Our target is a DUF2750 domain-containing protein from Bacteroidota, possibly a single domain of it: MIPTFTVPESLHYIVEHHKAFIEKVCAAELVYTLKNEEGYVSSACNLMEDDEGVPYDKMCFWSDKALAESCMVAEWQDCRVDMIPLSTFIESWCIGMSSEGLIAGTEASAEGIGFEIDPLELILELAAQLEHTGKSIQLEKFKDINELVQQIKDILS

We start from this 64-residue minibinder: MSRRTVYDFENFDFDEYPDLRDLIDEALERHPDRFSAPSMRDVYDMAQNGDPERGLELFERYLR

The predicted pose of the binder on its target:
């Protein structure tokens, strides 16, 4: 049987929650994540793997503190929620994650199901949302967000 | 025990690289397949608009 154009409900929720993440973090200019005493935690990607079939490392982010807190279970039960200003998330976290080959996870559930995205593409989505809502953001390493966006587009093209 | 790589990007400074492209080129040398895997957006678009059987196969792998 050939499936029609129906997308599974679980995939739809993952995509819609990612859309909400983008909207909410741009509105609040804050991102939540999890840290322990050693640093900020990571997990294995569910989708993205290297050429040997080993999942890339993923760091997770949430638009809502309660969502992040709901993930403080099992191996993450000793973590605490930390806040990241959006400008720092873009310039330090996403670029740093890209330099380490890490993947960004957004709005993951306590079961670890959530959106997975390259951190440079995540910057592009955040920048598009800021433009859409007429918000500007101040950066330290780049003249403005448009310069950063243009460099990323050139690299990803 | 869980294997947990921890990271700290609060004060990441790419000034040790000439520019963003050099930084990314070096990352690709360490992770050459990084951009060859489909994103979740690609899986959704394939399931919705492209090759639905392929899109659903990728998504089912994600859920395993």
């Amino acid at each position: 049987m050939i499936p029609t154009f129906t997308v599974p409900e679980s995939l739809h929720y993952i995509v819609e929650h990612h859309k909400a993440f983008i909207e909410k973090v741009c509105a609040a200019e804050l991102v939540y994540t999890l840290k322990n005493e050693e640093g900020y935690v990571s997990s294995a990607c569910n989708l993205m793997e290297d050429d040997e079939g080993v999942p890339y490392d993923k760091m997770c982010f949430w638009s809502d503190k309660a969502l992040a807190e709901s993930c403080m279970v099992a191996e993450w039960q000793d973590c605490r929620v930390d806040m990241i200003p959006l400008s720092t998330f873009i310039e330090s976290w996403c670029i740093g994650m890209s330099s380490e080959g890490l993947i960004a996870g957004t709005e993951a559930s306590a079961e670890g199901i959530g959106f997975e995205i390259d951190p440079l593409e995540l910057i592009l989505e955040l920048a598009a949302q800021l433009e859409h809502t007429g918000k500007s953001i101040q950066l330290e390493k780049f003249k403005d967000i448009n310069e950063l966006v243009q460099q990323i587009k050139d690299i990803l093209s | 025990m869980s294997r947990r790589t921890v990271y700290d990007f609060e004060n990441f400074d790419f000034d040790e690289y000439p520019d963003l492209r050099d930084l990314i080129d070096e990352a690709l040398e360490r992770h050459p397949d990084r951009f060859s895997a489909p994103s979740m957006r690609d899986v959704y678009d394939m399931a919705q608009n492209g090759d639905p059987e392929r899109g659903l196969e990728l998504f089912e792998r994600y859920l395993r």

The site is broad. The binder's short strand pairs with the target strand around Y40 and S42. The following loop and first helix lie against the target helix carrying W93 to E100, and reach toward target K141 and I155. The binder's middle loop crosses target Y56 and D118, and its other two helices meet target V7, L11 and F115. Everything here is computed rather than measured: the interfaces are models, and the effects on binding are predictions drawn from them.

Each trial is built on, and compared with, the best design so far, our working design. Residues belong to the binder unless I assign them to the target.

Trial 1 is F12->W + A27->G. F12 sits in a loop against target S92, I95 and G96, while A27, in the first helix, touches target S99. The predicted binding outlook is strongly negative. Tryptophan trades target S92 and I95 for S99, and glycine makes a backbone hydrogen bond to that serine. The larger ring may fit poorly, or glycine may loosen the helix.

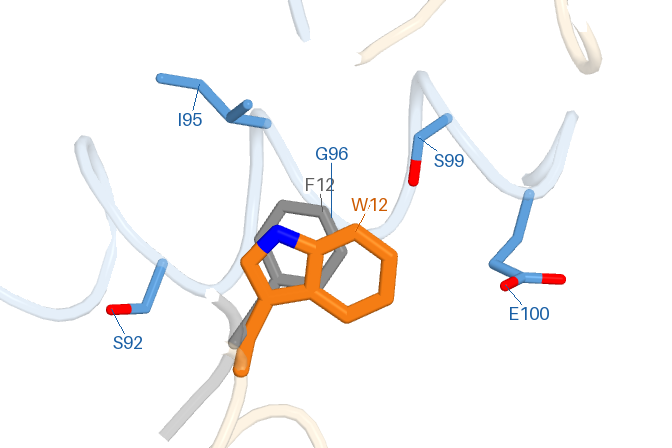
F12->W near target S92, I95, G96 and S99, with the old side chain gray, the new one orange and target residues blue. These views use one predicted model apiece and draw its polar contacts as dashes; the discussion ignores those that don't recur across predictions.

Trial 2 is V6->R + I24->V. V6, on the strand, lies against target E38 through V41, and I24, in the first helix, meets target S98, L120 and I155. Predicted affinity improves, and we keep both changes. R6 pairs its backbone with target Y40, R4 now pairs with target S42, and V24 retains only target I155. Better strand pairing is a plausible reason, though either change could be responsible.

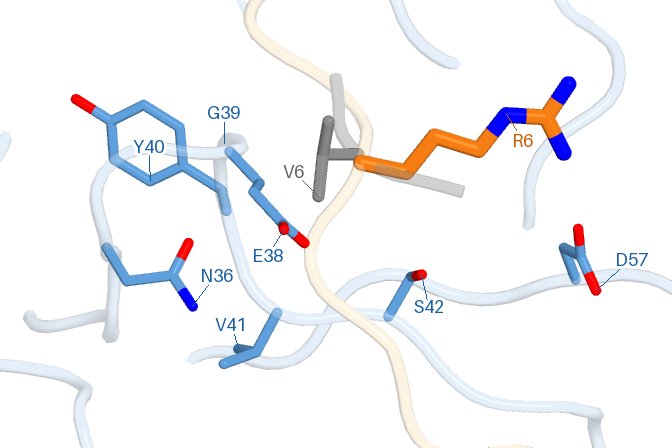
V6->R beside target E38, Y40, S42 and D57.

Trial 3 is R4->Q + P52->W. R4 hydrogen-bonds through its backbone to target S42 and W76, and P52, in the third helix, touches target F5. This variant is modelled as about as good a binder as the working design, which stays. Glutamine preserves the backbone bonds, suggesting that they don't need arginine. Tryptophan finds no lasting partner.

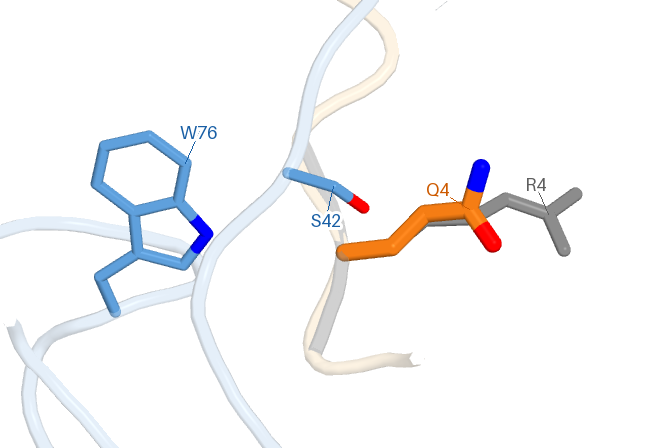
R4->Q with target S42 and W76.

Trial 4 is R3->N + A37->S. R3 rests on target E75 and W76 and bonds to the backbone of target A110; A37, in the middle loop, grazes target M48, E49 and Y56. Computed binding is roughly on par with the working design, so neither change is kept. Asparagine still meets target E75 and W76 but bonds to S43 instead, and serine reaches the backbone of target E49. These polar contacts may simply offset the one lost.

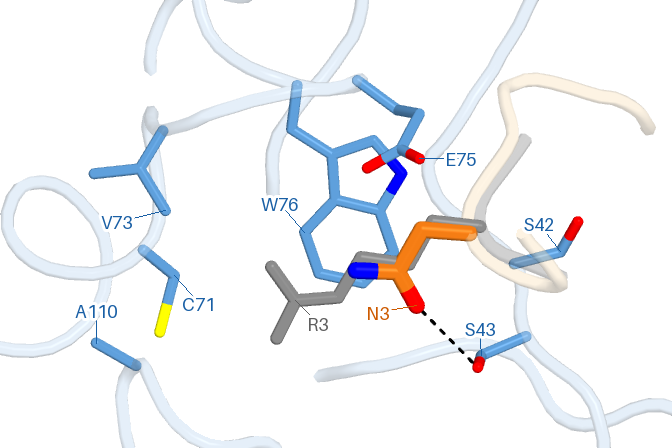
R3->N among target S43, E75, W76 and A110.

Trial 5 is H31->F + P38->I, both in the middle loop. H31 leans on target Y56, and P38 only brushes target L47 and M48. The pair is predicted to benefit binding, and it joins the working design. F31 covers target Y56, E100 and G101, while I38 remains peripheral. Wider coverage by a nonpolar ring could explain the gain, as could freeing the loop from proline.

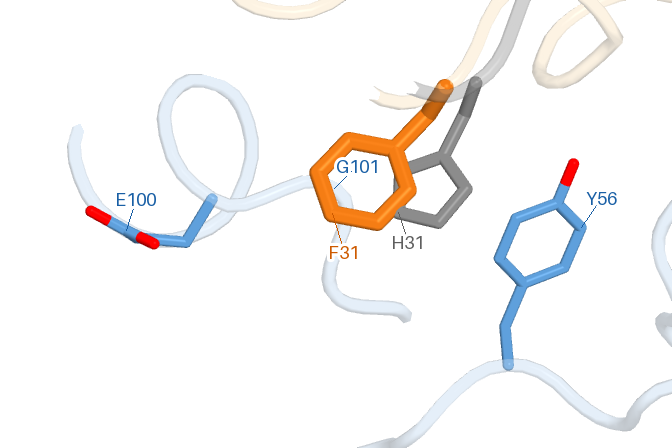
H31->F beside target Y56, E100 and G101.

Trial 6 is D8->F + I38->L. D8, just past the strand, lies on target Y40, and I38 skims target L47 and M48. The computed outlook is sharply negative. F8 leaves the tyrosine for target G96 and M97, L38 settles on target L47, and T5 loses its hydrogen bond to target N36. The new ring may pull the neighboring strand out of place.

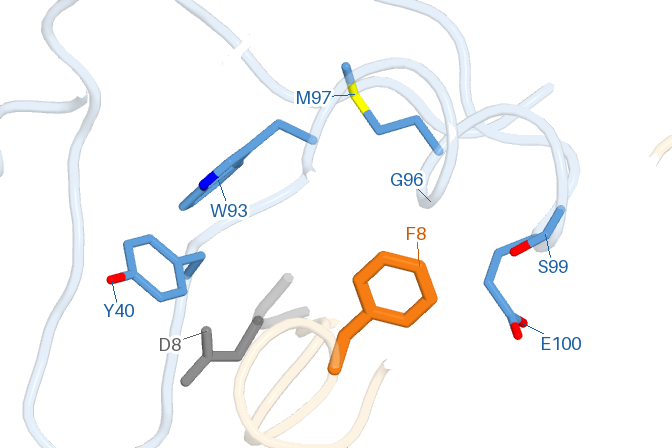
D8->F with target Y40, G96 and M97.

Trial 7 is F12->V + Q48->R. F12 currently spans target S92, I95, G96 and S99; Q48, in the second helix, hardly reaches target H12. Predicted affinity declines. Valine holds only target S92, and D15 loses its salt bridge to target K141, although R48 picks up target V7. Valine is probably too small to cover this face of the target helix.

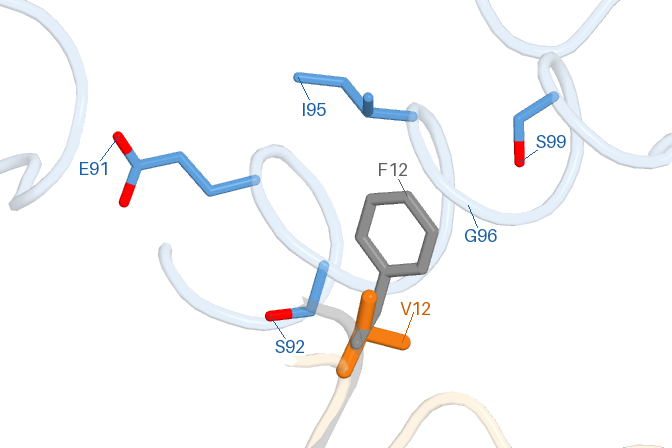
F12->V against target S92, I95, G96 and S99.

Trial 8 is A27->K + F35->I + R61->E. A27 touches target S99, F35 in the middle loop contacts target L156, and R61 in the third helix forms a salt bridge with target E49. The model makes this a far worse binder. Lysine shifts to target S98 and G101, isoleucine has no stable contact, and glutamate cannot pair with another acid. Any of these could contribute.

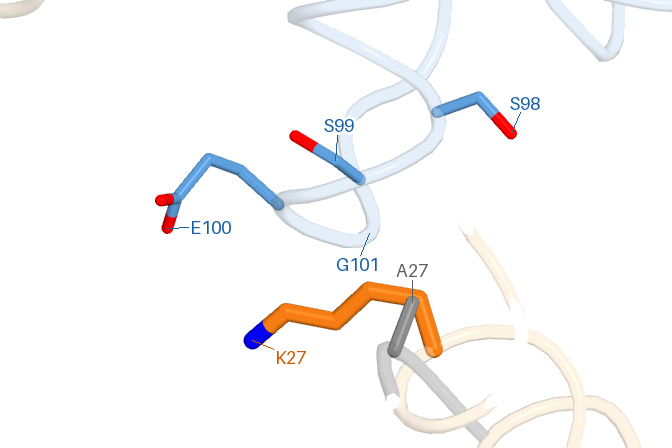
A27->K near target S98, S99 and G101.

Trial 9 is R3->I + Y7->H + R30->L. R3 meets target E75, W76 and A110. Y7 pairs with target Y40, nestles against S42, M59 and L102, and hydrogen-bonds to D57. R30, in the first helix, makes a salt bridge with target E100. Predicted binding is much weaker. I3 just grazes target S42, H7 keeps only target L102, and L30 loses contact. The loss probably reflects both a loosened strand and the missing charge pair.

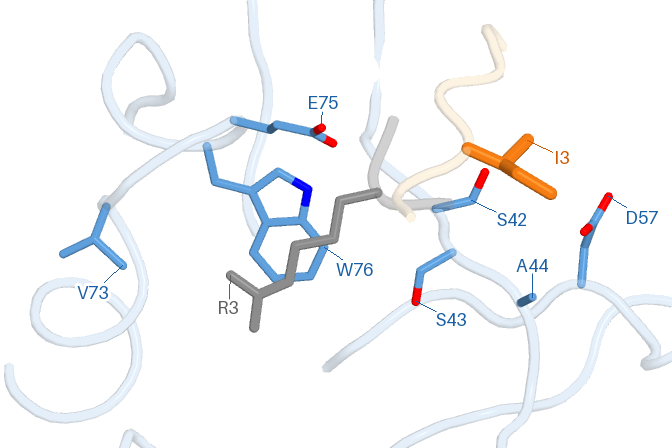
R3->I with target S42, E75 and W76.

Trial 10 is R30->M + F31->I. R30 pairs with target E100, and F31 covers that same glutamate along with target Y56 and G101. This is expected to be highly detrimental to binding. Both positions let go of target E100, and R34 slips off target Y56 and I103. Two uncharged replacements for R30 have now accompanied large drops, which suggests the salt bridge matters, though neither comes alone.

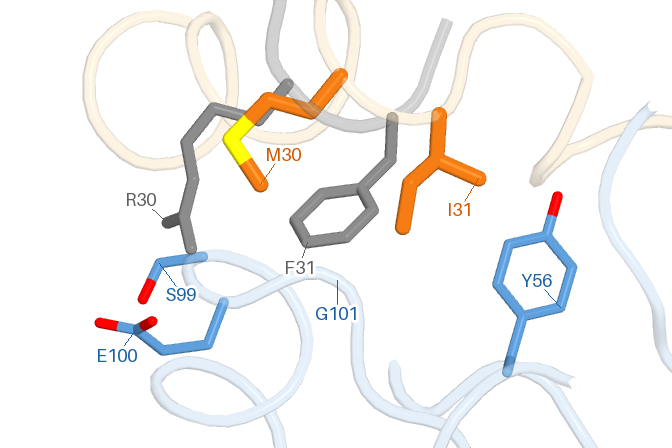
R30->M + F31->I beside target Y56, E100 and G101.

Trial 11 is E10->R + F14->I + M40->L. In the loop after the strand, E10 brushes target Y40, S92 and W93, and F14 contacts target I95, K141 and F142. M40, in the second helix, lies on target L47 and F115. The predicted outlook is positive, and all three go forward. R10 rests on target Y40 and W93 and hydrogen-bonds to the tyrosine, despite the like charge of target K35 nearby. Our I14 gives up target I95, L40 keeps methionine's partners, and D13 gains a salt bridge to target K141. Arginine's long reach across the aromatic rings may be what helps.

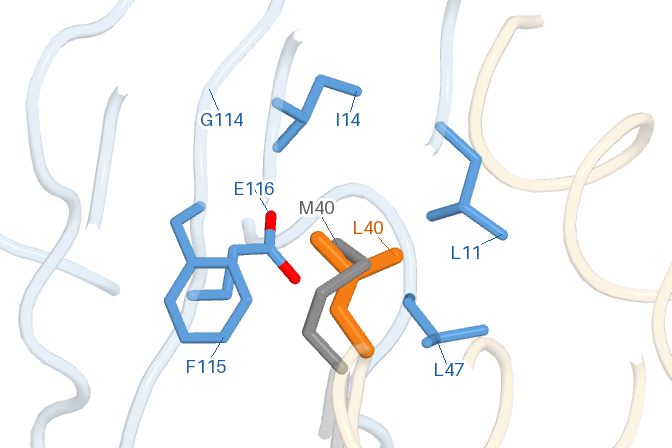
M40->L with target L47 and F115.

Trial 12 is R6->T + R34->N. R6 pairs with target Y40 and forms a salt bridge with D57. R34, in the middle loop, contacts target Y56 and I103, bonds to the L102 backbone and makes a salt bridge with D118. Modelled affinity falls. Threonine keeps the strand pairing, but asparagine touches only target M48 and G101. Both salt bridges vanish, and asparagine seems too short to fill arginine's place.

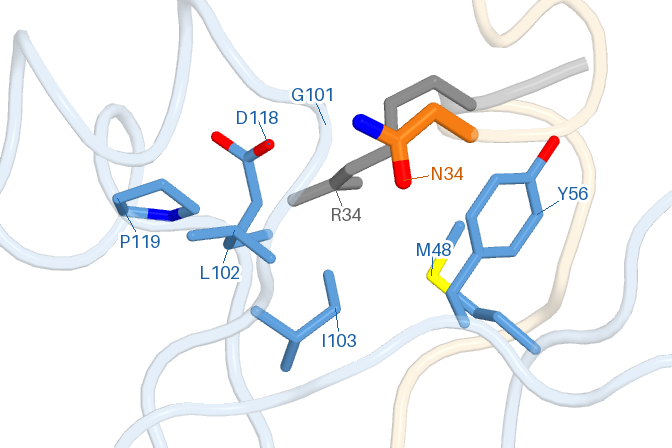
R34->N among target M48, Y56, G101 and D118.

Trial 13 is A47->I + P52->K. A47, in the second helix, scarcely meets target F5 and L11, while P52 touches target F5. This is predicted to be a better binder, and it becomes the working design. I47 sits against target V7 and P8, whereas K52 only skims target T6. The likelier source of the gain is isoleucine filling space beside a nonpolar patch.

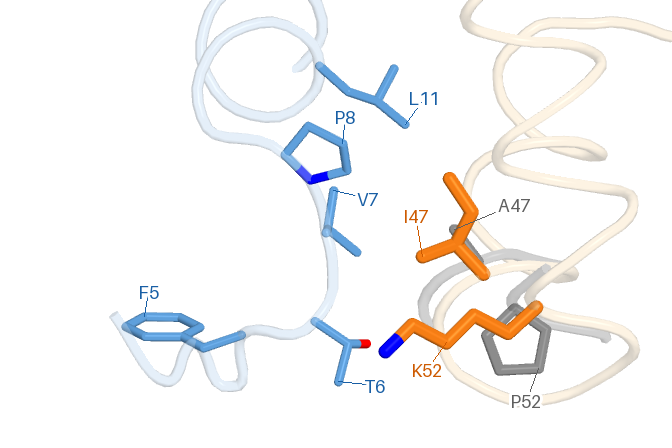
A47->I + P52->K near target F5, T6, V7 and P8.

Trial 14 is F12->Y + R34->A + F35->L. F12 lies on target S92, I95 and G96, R34 links target Y56, G101 through I103 and D118, and F35 contacts target D118 and L156. Computed binding is far weaker. Tyrosine keeps phenylalanine's contacts and adds a hydrogen bond to target S99, and leucine retains target L156. Alanine makes only glancing contacts, so the emptied space at 34 is the main suspect.

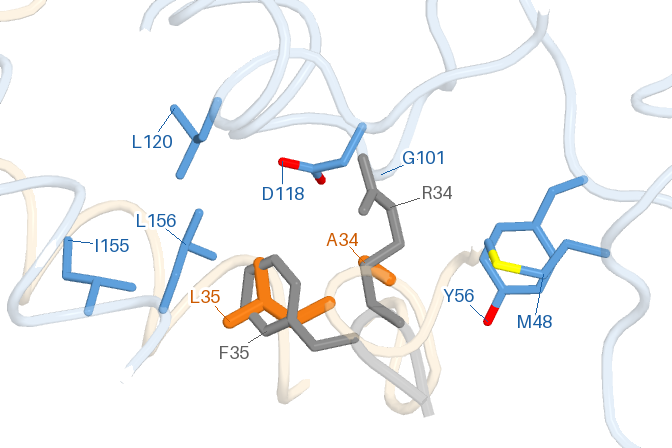
R34->A + F35->L with target Y56, G101, D118 and L156.

Trial 15 is T5->D + R10->A + D33->S. T5, on the strand, bonds to target N36 and lies along G39 to V41. R10 rests on target Y40 and W93, and D33, in the middle loop, sits against the like-charged target D51. The combination is predicted to hurt binding. Serine bonds to target Y56 and the D51 backbone, but D5 and A10 nearly lose touch, and R4 comes unpaired. Losses around the strand apparently outweigh the relief of repulsion.

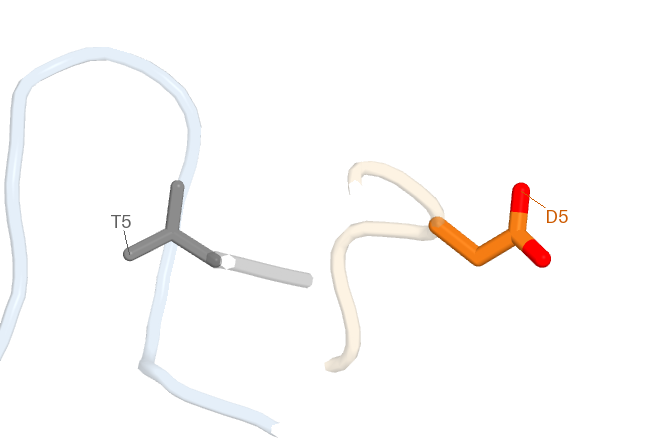
T5->D with the old binder laid onto the new pose and no target residue close enough to draw.

Trial 16 is R6->V + I38->P, restoring two starting residues. R6 pairs with target Y40, and I38 brushes target L47 and M48. The modelled outlook is negative. Valine loses the backbone pairing, while proline is as peripheral as isoleucine. This fits a role for position 6 in seating the strand, though proline's effect on the loop remains possible.

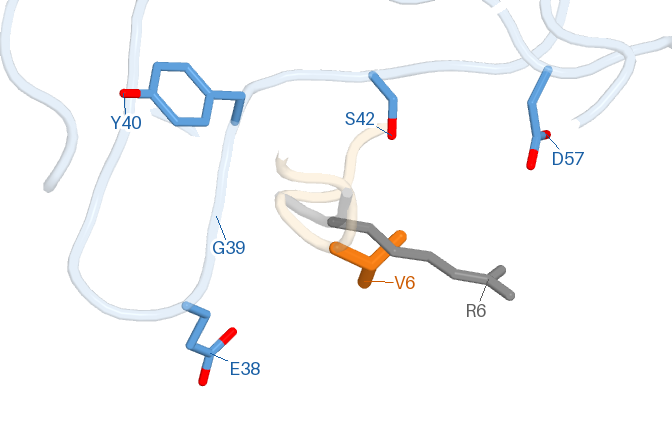
R6->V beside target E38, Y40 and S42.

Trial 17 is R34->Y + F35->L. Again, R34 links target Y56, G101 through I103 and D118, and F35 meets target D118 and L156. Predicted affinity holds about steady, and the working design stays. Tyrosine covers much the same surface and hydrogen-bonds to target D118 and the L102 backbone; leucine keeps target L156. Set beside asparagine and alanine, this suggests that position 34 needs reach and a hydrogen-bond donor more than a charge. It also makes leucine an unlikely cause of the drop in trial 14.

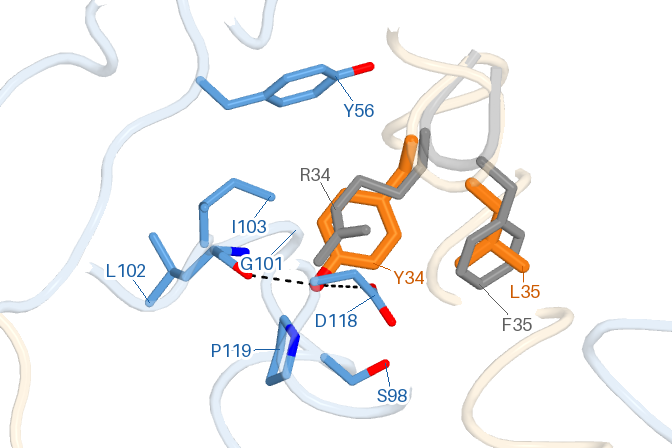
R34->Y + F35->L among target Y56, G101, L102, I103 and D118.

Trial 18 is R4->I + T5->R + F59->H. R4 bonds to target S42 and W76, T5 meets target N36 and G39 to V41, and F59, in the third helix, covers target P8, S10, L11 and I14. The result is a much worse predicted binder. Histidine bonds to target S10 but loses target I14. Positions 4 and 5 both lose contact, and R3 lets go too, so a displaced strand is the probable reason.

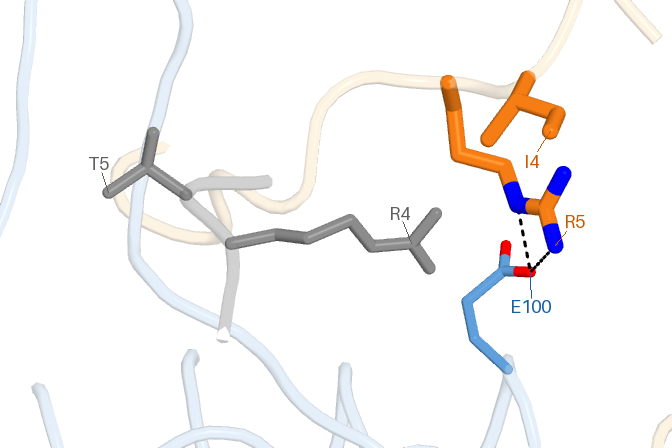
R4->I + T5->R with the old binder laid onto the new pose and target E100 drawn.

The best design overall comes from trial 13. It carries V6->R + E10->R + F14->I + I24->V + H31->F + P38->I + M40->L + A47->I + P52->K, and is predicted to bind far better than the start, with a confidently modelled interface. Its sequence is: MSRRTRYDFRNFDIDEYPDLRDLVDEALERFPDRFSAISLRDVYDMIQNGDKERGLELFERYLR

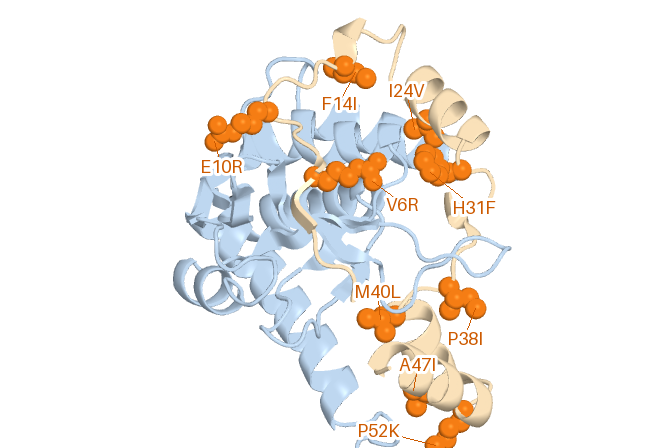
The final complex, with the target pale blue, the binder pale orange and side chains that differ from the start as orange spheres.

So what does this target want? Every trial combines changes, so the lessons are inferences. The predictions favor a well-seated strand at positions 4 to 7, paired with target S42 and Y40, with threonine at 5, arginine at 6 and tyrosine at 7. They favor arginine at 10 across target Y40 and W93, and phenylalanine at 12 against the target helix. Around target E100 and Y56, they favor a positive charge at 30 and a nonpolar ring at 31. Position 34 suits a long hydrogen-bond donor, arginine or tyrosine, that reaches target D118. Hydrophobic side chains at 40, 47 and 59 cover the target's L47 and F115 and its N-terminal patch. F9, lying among target M59, W93, M97 and L102, looks central but is untested.

The predictions argue against unseating the strand, placing a bulky ring at 8, shortening 34, or giving up the salt bridges from 30 and 61 to target E100 and E49. They tolerate asparagine at 3, glutamine at 4 and leucine at 35, and they give little reason to chase a new contact at the cost of those already holding the interface.